# Shaping a minibinder against Helicobacter RimP

The starting design was an 84-residue minibinder modelled against the ribosome maturation factor RimP from Helicobacter.

Target sequence: MLDKALEDELSALAIANGAKLYDASFVKEDGNLILRISFYKEGGVSLDFCTFMSNLISPLLDVKLADMENYYLEVSSPGIERILSTPNHFGLSKGERLSVKLLDKSIVEGILLSSDDKGFVIETKEGEKSFSYALCKKVKTAFDW

Starting binder: QKLSKEEKVEIIKERYREEAKELGIEEVYFPLNPKTASEILKELNEKNGKNKKIVIMRIEFFDENGKIQSLIGIFLLKEEEDEQ

Predicted structure:
Amino acid sequence: MLDKALEDELSALAIANGAKLYDASFVKEDGNLILRISFYKEGGVSLDFCTFMSNLISPLLDVKLADMENYYLEVSSPGIERILSTPNHFGLSKGERLSVKLLDKSIVEGILLSSDDKGFVIETKEGEKSFSYALCKKVKTAFDW
Amino acid sequence: QKLSKEEKVEIIKERYREEAKELGIEEVYFPLNPKTASEILKELNEKNGKNKKIVIMRIEFFDENGKIQSLIGIFLLKEEEDEQ
């Protein structure tokens, strides 16, 4: 488990740069220690953004983790296709294609236009449709492949 | 209609290779598994570690069965100009 103070600093740096810290943890893979950090950013996370954030956080990590064994820094996003779970996730996903599964199991697809604390609006082929979060069973972003 | 895992992987690779080219990043790797990723990282650190930075990305997506999958990208950057 990553130190809470370090997580808070990473989160603050993410927020200052228009992103949100999604996850930060140490993982062992094939004998290597990896510090795995993912950032969520509206419009998706680009290589440029990952490069920028990697360069931004490296000095902080060099100081805070100076006594650690060697590790690799991995910077990524939570995914180009993902589940939206909070009003903040919707606020960060404006313009993305959504697949909305309602409590009655029907599915509506459209582009996210806006959201607030109670619900969101998508643009469908039949026009704009509004949903409260309470009426949704699962909402996913979908990449246009 | 549904793209396979393999088709999505190729689309993702092409997209990031194009972005890497735009950024002037010439060394890009998409290892097939964690062991291959580890071997690449070891070699890059031994040959370049002092003056170059390695960016590792994990790109997650849903496969045709709805299961989360990931692709690892390894990008070798040039040293930042701040240090001259």

The binder's second strand ran alongside the target, making backbone hydrogen bonds to target V75, I80 and E81. Its first helix stretched from target W145 to target L47, and its second helix lay against target D30, N32 and Y72. All structures and binding changes here came from a computational model of the interface, and none was measured.

Each round mutated the working design, meaning the best binder found up to that point. Mutated positions always refer to the binder.

## Round 1

The mutations were Y to F at position 16, V to L at position 55 and E to T at position 60. Y16 had rested on target L47, V55 had grazed the helix around target C50, and E60 had shared a backbone hydrogen bond with target I80.

Predicted binding was stronger, and this became the working design. F16 kept its contact, L55 settled against target C50, and T60 added backbone and side-chain hydrogen bonds to the backbone of target E81. Extended strand pairing may have helped, although this round could not separate the mutations.

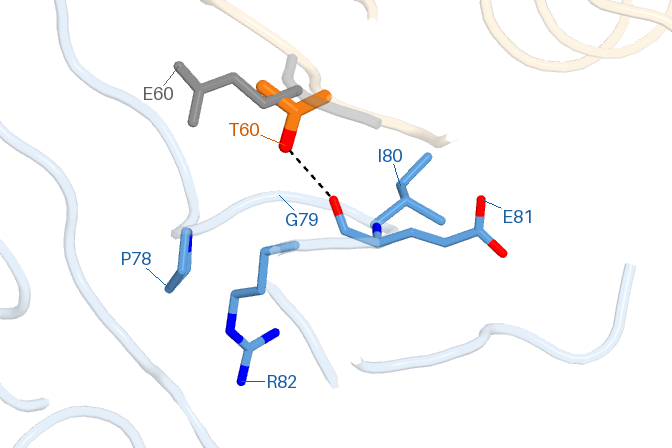
E to T at position 60, with the old side chain gray, the new one orange and target P78 through R82 blue. The close-ups each come from a single predicted structure, whose polar contacts are dashed; the description keeps to bonds found in a majority of the models.

## Round 2

K to V at position 8 came with K to T at position 35 and F to Q at position 62. K8 had formed a salt bridge with target E81 and touched target W145, K35 had met target D30, and F62 had nestled among target E81, R82, I83 and K140.

Predicted binding was much weaker, so the variant was dropped. V8 had no lasting contact, while T35 and Q62 only brushed the target. Losing both a charge pair and aromatic packing probably contributed.

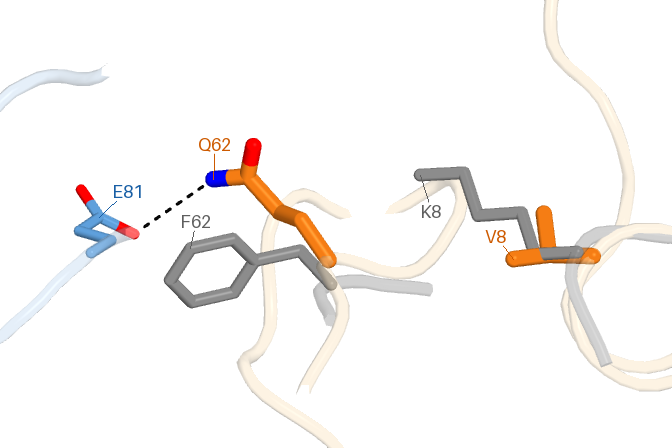
F to Q at position 62 and K to V at position 8 near target E81, with the old binder laid onto the new pose.

## Round 3

This round combined A to W at position 20, L to I at position 41 and I to L at position 56. A20 had skimmed target L47, L41 had leaned on target Y72, and I56 had touched target Y72 and E74 while pairing with target V75.

The set was predicted to destabilize the complex severely and was discarded. The model found no reliable placement for the binder. Tryptophan may have overfilled a space sized for alanine, but there were no contacts to confirm this.

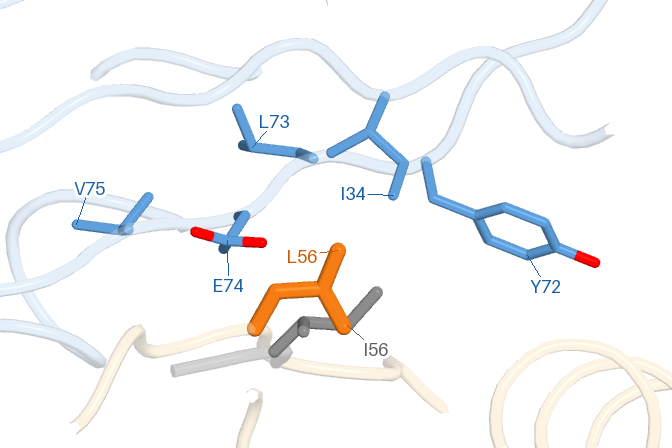
I to L at position 56 near target Y72, E74 and V75, with the variant laid onto the earlier pose.

## Round 4

Next came L to F at position 23, R to W at position 58 and F to Y at position 61. L23 had covered target L47 and D48, and F61 had met target W145. R58 had lain beside target R36, with a salt bridge to target E74 and a backbone hydrogen bond to target S76.

These mutations were predicted to impair binding greatly, and none was kept. The binding geometry became uncertain. Tryptophan cannot replace arginine's salt bridge, which offered one possible cause.

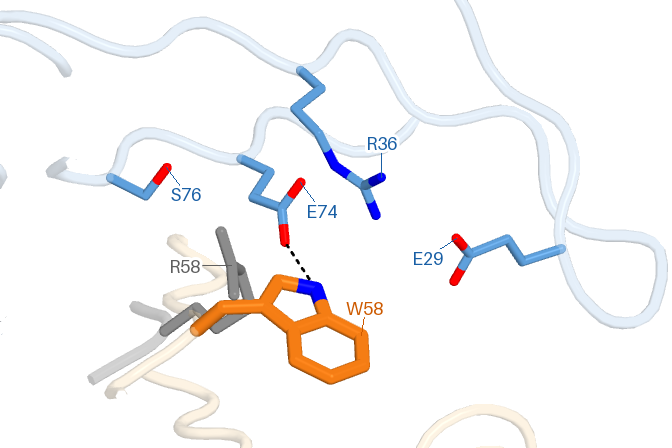
R to W at position 58, with target E29, R36, E74 and S76.

## Round 5

The mutations were K to L at position 8, N to Y at position 45 and T to L at position 60. K8 had engaged target E81 and W145, N45 had hydrogen-bonded to target Y72, and T60 had paired with target I80 and E81.

Predicted binding was far weaker, leaving the working design unchanged. The binder shifted: L8 lost contact, and binder L3 and I11 left target W145. Y45 and L60 touched target Y72 and I80 respectively, without the former hydrogen bonds. Nonpolar contact apparently did not repay the lost polar interactions.

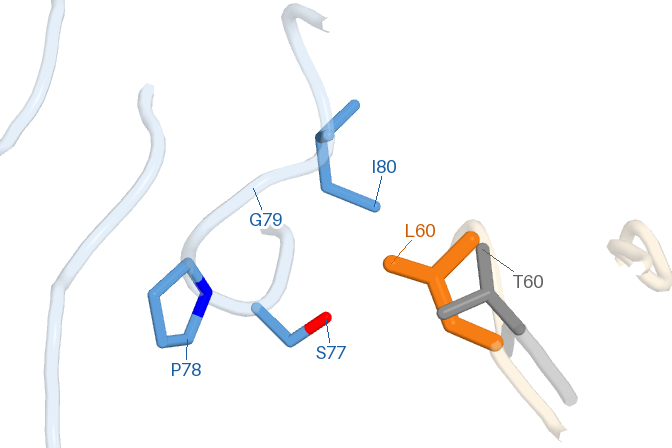
T to L at position 60 near target S77 through I80, with the old binder laid onto the new pose.

## Round 6

The only mutation was F to H at position 62, where the phenyl ring had contacted target E81, R82, I83 and K140.

It was predicted to diminish binding and was not retained. H62 kept its backbone hydrogen bond and packing with target E81 but lost the rest of the patch. The smaller, more polar ring probably covered this surface less well.

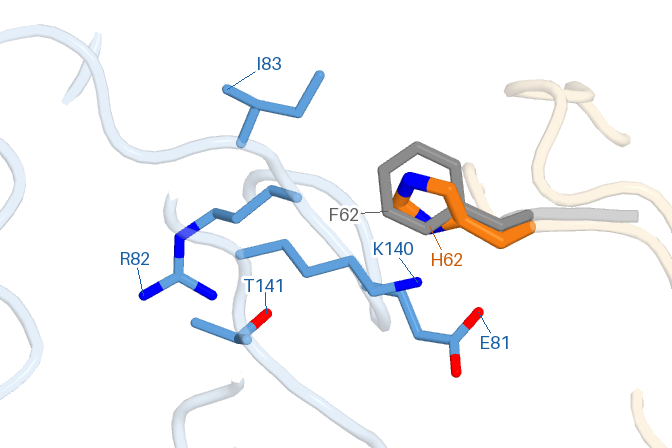
F to H at position 62, with target E81, R82, I83 and K140.

## Round 7

This variant carried I to V at position 12, A to G at position 20, K to E at position 53 and F to L at position 62. I12 had touched target I80 and W145, A20 had grazed target L47, and K53 had hydrogen-bonded to target S58. F62 had spanned target E81 through I83 and K140.

Much weaker predicted binding ruled it out. V12 no longer reached target I80, G20 remained marginal, E53 lost the hydrogen bond, and L62 held only target E81. Shorter side chains likely left gaps, though the charge reversal or a helix loosened by glycine could also have mattered.

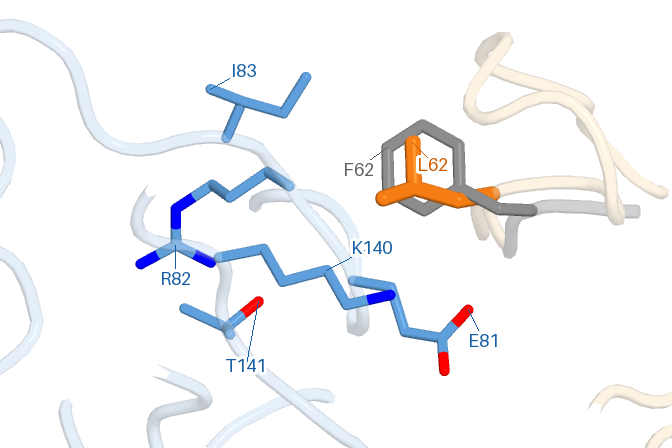
F to L at position 62, with target E81, R82, I83 and K140.

## Round 8

E to D at position 19 accompanied T to V at position 60 and L to F at position 77. E19 had touched target L47 and hydrogen-bonded to its backbone, T60 had bonded to target I80 and E81, and L77 had rested on target T51.

The combination was predicted to impair binding sharply and was set aside. D19 and F77 preserved their packing, but D19 lost the hydrogen bond. V60 touched target G79 and still paired with target I80, but lost the bonds to target E81. Valine resembles threonine without its hydroxyl, so that group may account for part of the loss.

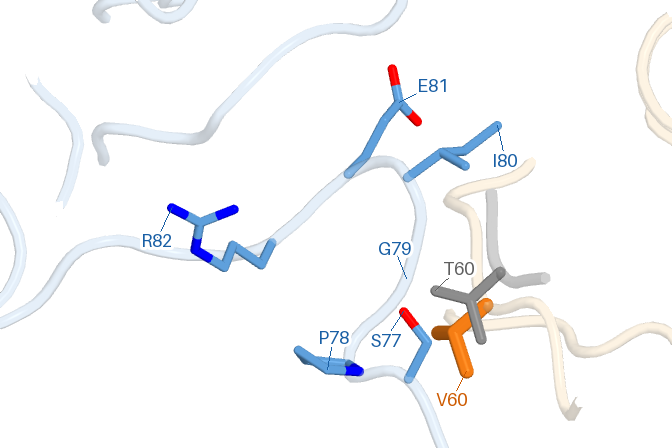
T to V at position 60, with target G79, I80 and E81.

## Round 9

F to Y at position 62 was tested alone. The original ring had lain against target E81, R82, I83 and K140.

Predicted binding was weaker, so phenylalanine stayed. Y62 gained a hydrogen bond to the backbone of target R82 but gave up packing against target R82 and I83. As with histidine, the site seemed to prefer a wholly nonpolar ring, perhaps because burying a polar group costs it its interactions with water.

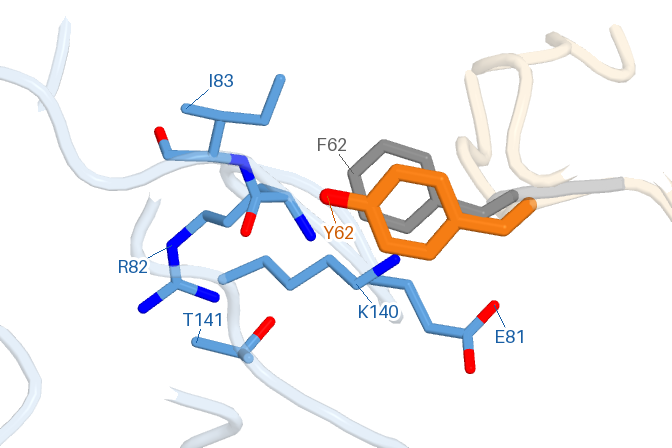
F to Y at position 62, with target E81, R82, I83 and K140.

## Round 10

The mutations were K to N at position 8, S to N at position 38, I to M at position 54 and M to R at position 57. K8 had engaged target E81 and W145, and S38 had met target D30 and N32. I54 had lacked a regular partner, while M57 had pressed against target L47 and C50.

Together they were predicted to destabilize the complex greatly and were rejected. No dependable bound arrangement emerged. Placing charged arginine against a hydrophobic patch was a plausible cause, though not an isolated one.

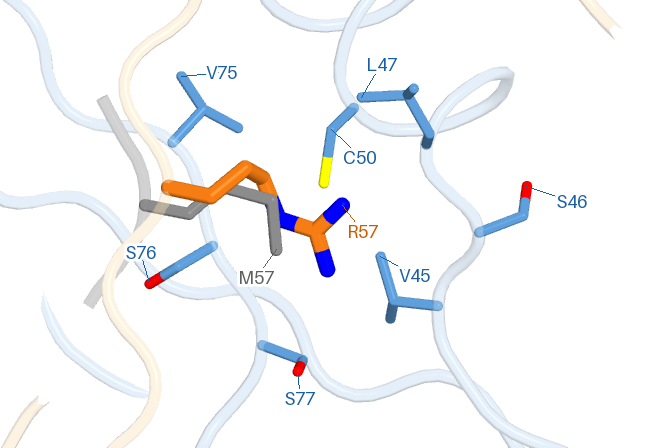
M to R at position 57, with target L47, C50 and V75.

## Round 11

T to E at position 60 restored the starting residue. T60 had paired with target I80 and E81, its hydroxyl also bonding to the latter's backbone.

The reversal was predicted to diminish binding, and threonine remained. E60 kept only the backbone bond to target I80, and binder G66 lost its bond to target K140. This isolated a benefit of T60, whose short polar side chain probably helped secure the strand pairing.

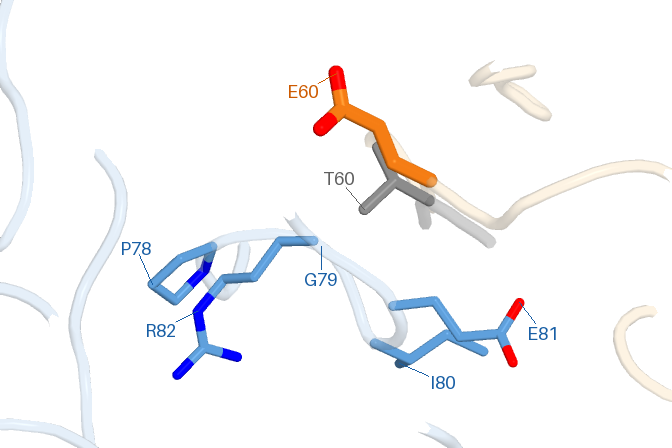
T to E at position 60, with target P78 through R82.

## Round 12

This round joined L to F at position 3, F to Y at position 62 and F to W at position 75. L3 had touched target W145, F62 the patch around target I83, and F75 target L47.

Predicted binding was far weaker, and the working design stood. Each new ring kept the old packing partners, and Y62 even bonded to the backbone of target I83. However, binder R58, T60 and G66 lost backbone hydrogen bonds, suggesting that the extra bulk disturbed strand alignment.

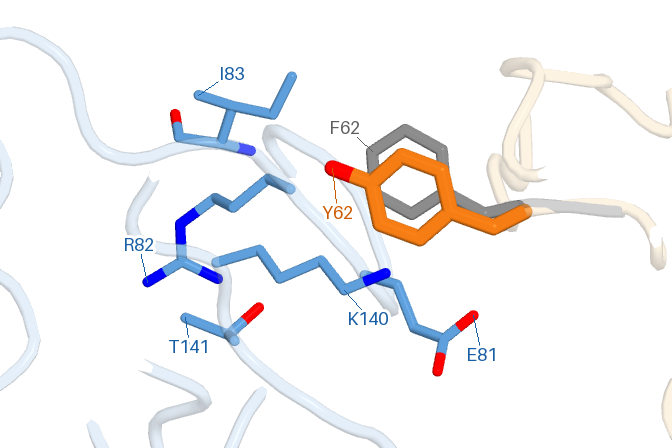
F to Y at position 62, beside target E81 through I83, K140 and T141.

## Round 13

L to S at position 3 came with E to G at position 19 and R to P at position 58. L3 had contacted target W145, E19 target L47, and R58 target R36, E74 and S76.

The variant was predicted to impair binding severely and was discarded. It could not be placed on the target with confidence. Proline lacks a backbone NH and fits strands poorly, while glycine loosens helices, so damage to the binder's structure was plausible.

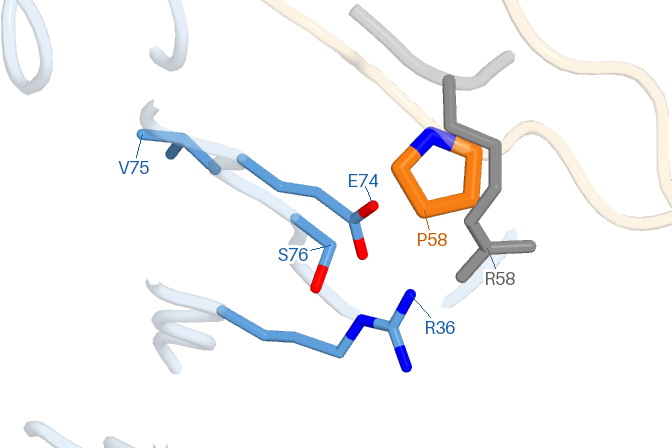
R to P at position 58, with target R36, E74, V75 and S76.

## Round 14

The mutations were E to Q at position 19, L to V at position 23, I to T at position 56 and F to Y at position 61. E19 had bonded to target L47, L23 had covered target L47 and D48, I56 had touched target Y72 and E74, and F61 had met target W145.

Predicted binding was weaker, so none was carried forward. Q19 and Y61 preserved their contacts, but V23 lost target L47. T56 lost target Y72 while still pairing with target V75. Reduced hydrophobic coverage was the likely cost.

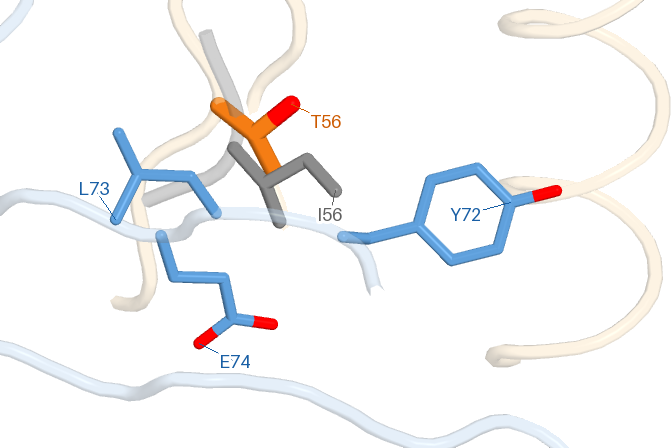
I to T at position 56, with target Y72, L73 and E74.

## Round 15

The single mutation was I to F at position 59, in the second strand, where isoleucine had rested against target I80.

It was predicted to boost binding greatly and entered the working design. F59 touched the same residue, and binder P34 gained contact with target E29. The broader ring may have filled the space beside target I80 more completely, although the contacts alone did not explain so large a gain.

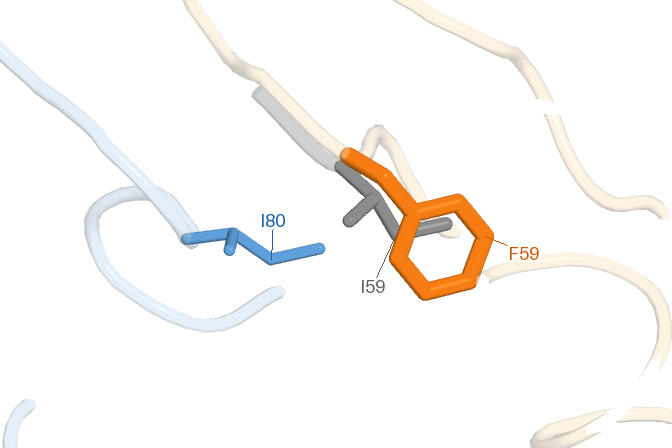
I to F at position 59, with target I80.

## Round 16

This variant combined K to T at position 13, E to K at position 18, N to E at position 45 and K to A at position 52. Only N45 had made a persistent target contact, a hydrogen bond to target Y72.

The set was predicted to stabilize the complex, and all four mutations were kept. E45 retained the bond and also lay against the tyrosine, while binder R15 gained a hydrogen bond to the backbone of target V45. Glutamate's longer reach may have helped, but indirect effects of the other mutations remained possible.

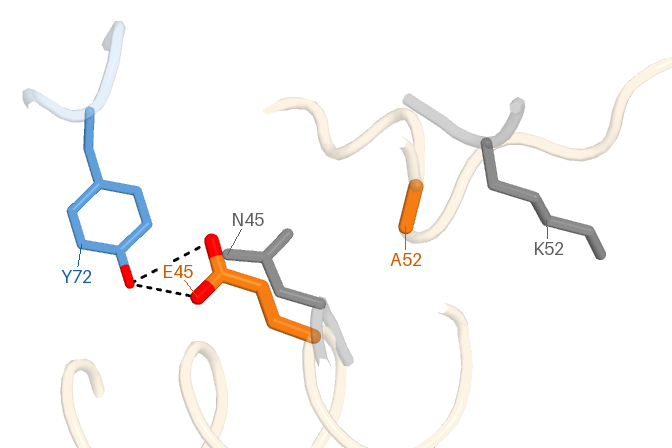
N to E at position 45 and K to A at position 52, with target Y72.

## Round 17

The mutations were I to T at position 25, E to D at position 45, L to A at position 55 and M to W at position 57. I25 had skimmed target L47, E45 had engaged target Y72, L55 had touched target C50 and T51, and M57 had met target L47 and C50.

Predicted binding was much weaker, and the variant was dropped. D45 kept its contacts and W57 additionally reached target S46 and S76, but T25 and A55 fell out of contact, and binder F16 left target L47. Tryptophan may have crowded its neighbors while alanine left a cavity.

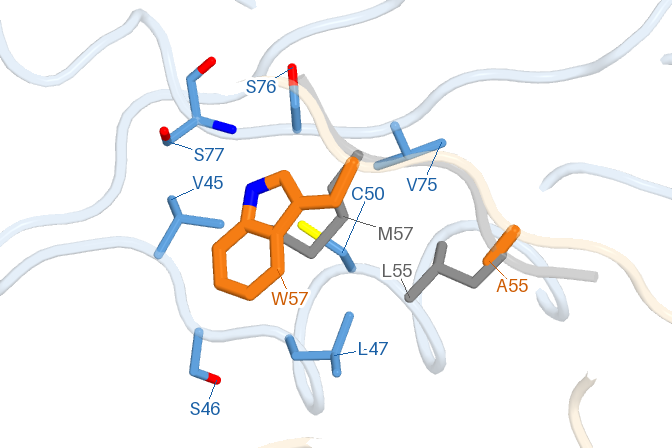
M to W at position 57 and L to A at position 55, with target S46, L47, C50 and S76.

## The final design

The best design came from round 16 and carried the mutations of rounds 1, 15 and 16. Its predicted binding was much stronger than that of the starting design, and its interface was modelled with confidence.

Final binder: QKLSKEEKVEIITERFRKEAKELGIEEVYFPLNPKTASEILKELEEKNGKNAKILIMRFTFFDENGKIQSLIGIFLLKEEEDEQ

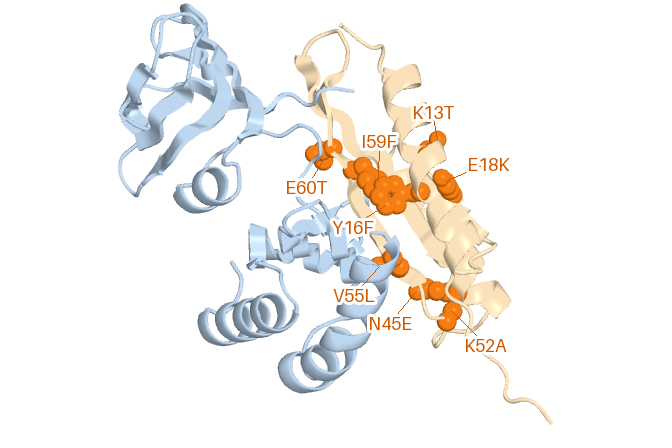
The final complex, with the target pale blue, the binder pale orange and side chains that differ from the start as orange spheres.

## What RimP wants from a binder

The predictions favored a binder strand paired with target V75, I80 and E81. Single mutations gave the clearest preferences along it: phenylalanine at position 59 against target I80, threonine at 60 bonding to the backbone of target E81, and phenylalanine at 62 across target E81 through I83 and K140.

Evidence elsewhere came from grouped mutations and was less certain. It favored hydrophobic binder residues F16, L23, L55 and M57 around target L47 and C50, with binder I56 and E45 against target Y72. The best design also retained salt bridges from binder K8 to target E81 and from binder R58 to target E74, along with the hydrogen bond from binder E19 to the backbone of target L47.

The predictions disfavored polar rings at position 62 and glutamate at 60. They also went against combinations that stripped the charge from 8 or 58, removed the hydroxyl at 60, or put arginine or tryptophan at 57. Added bulk appeared most useful where it met a hydrophobic partner and left the backbone hydrogen bonds intact.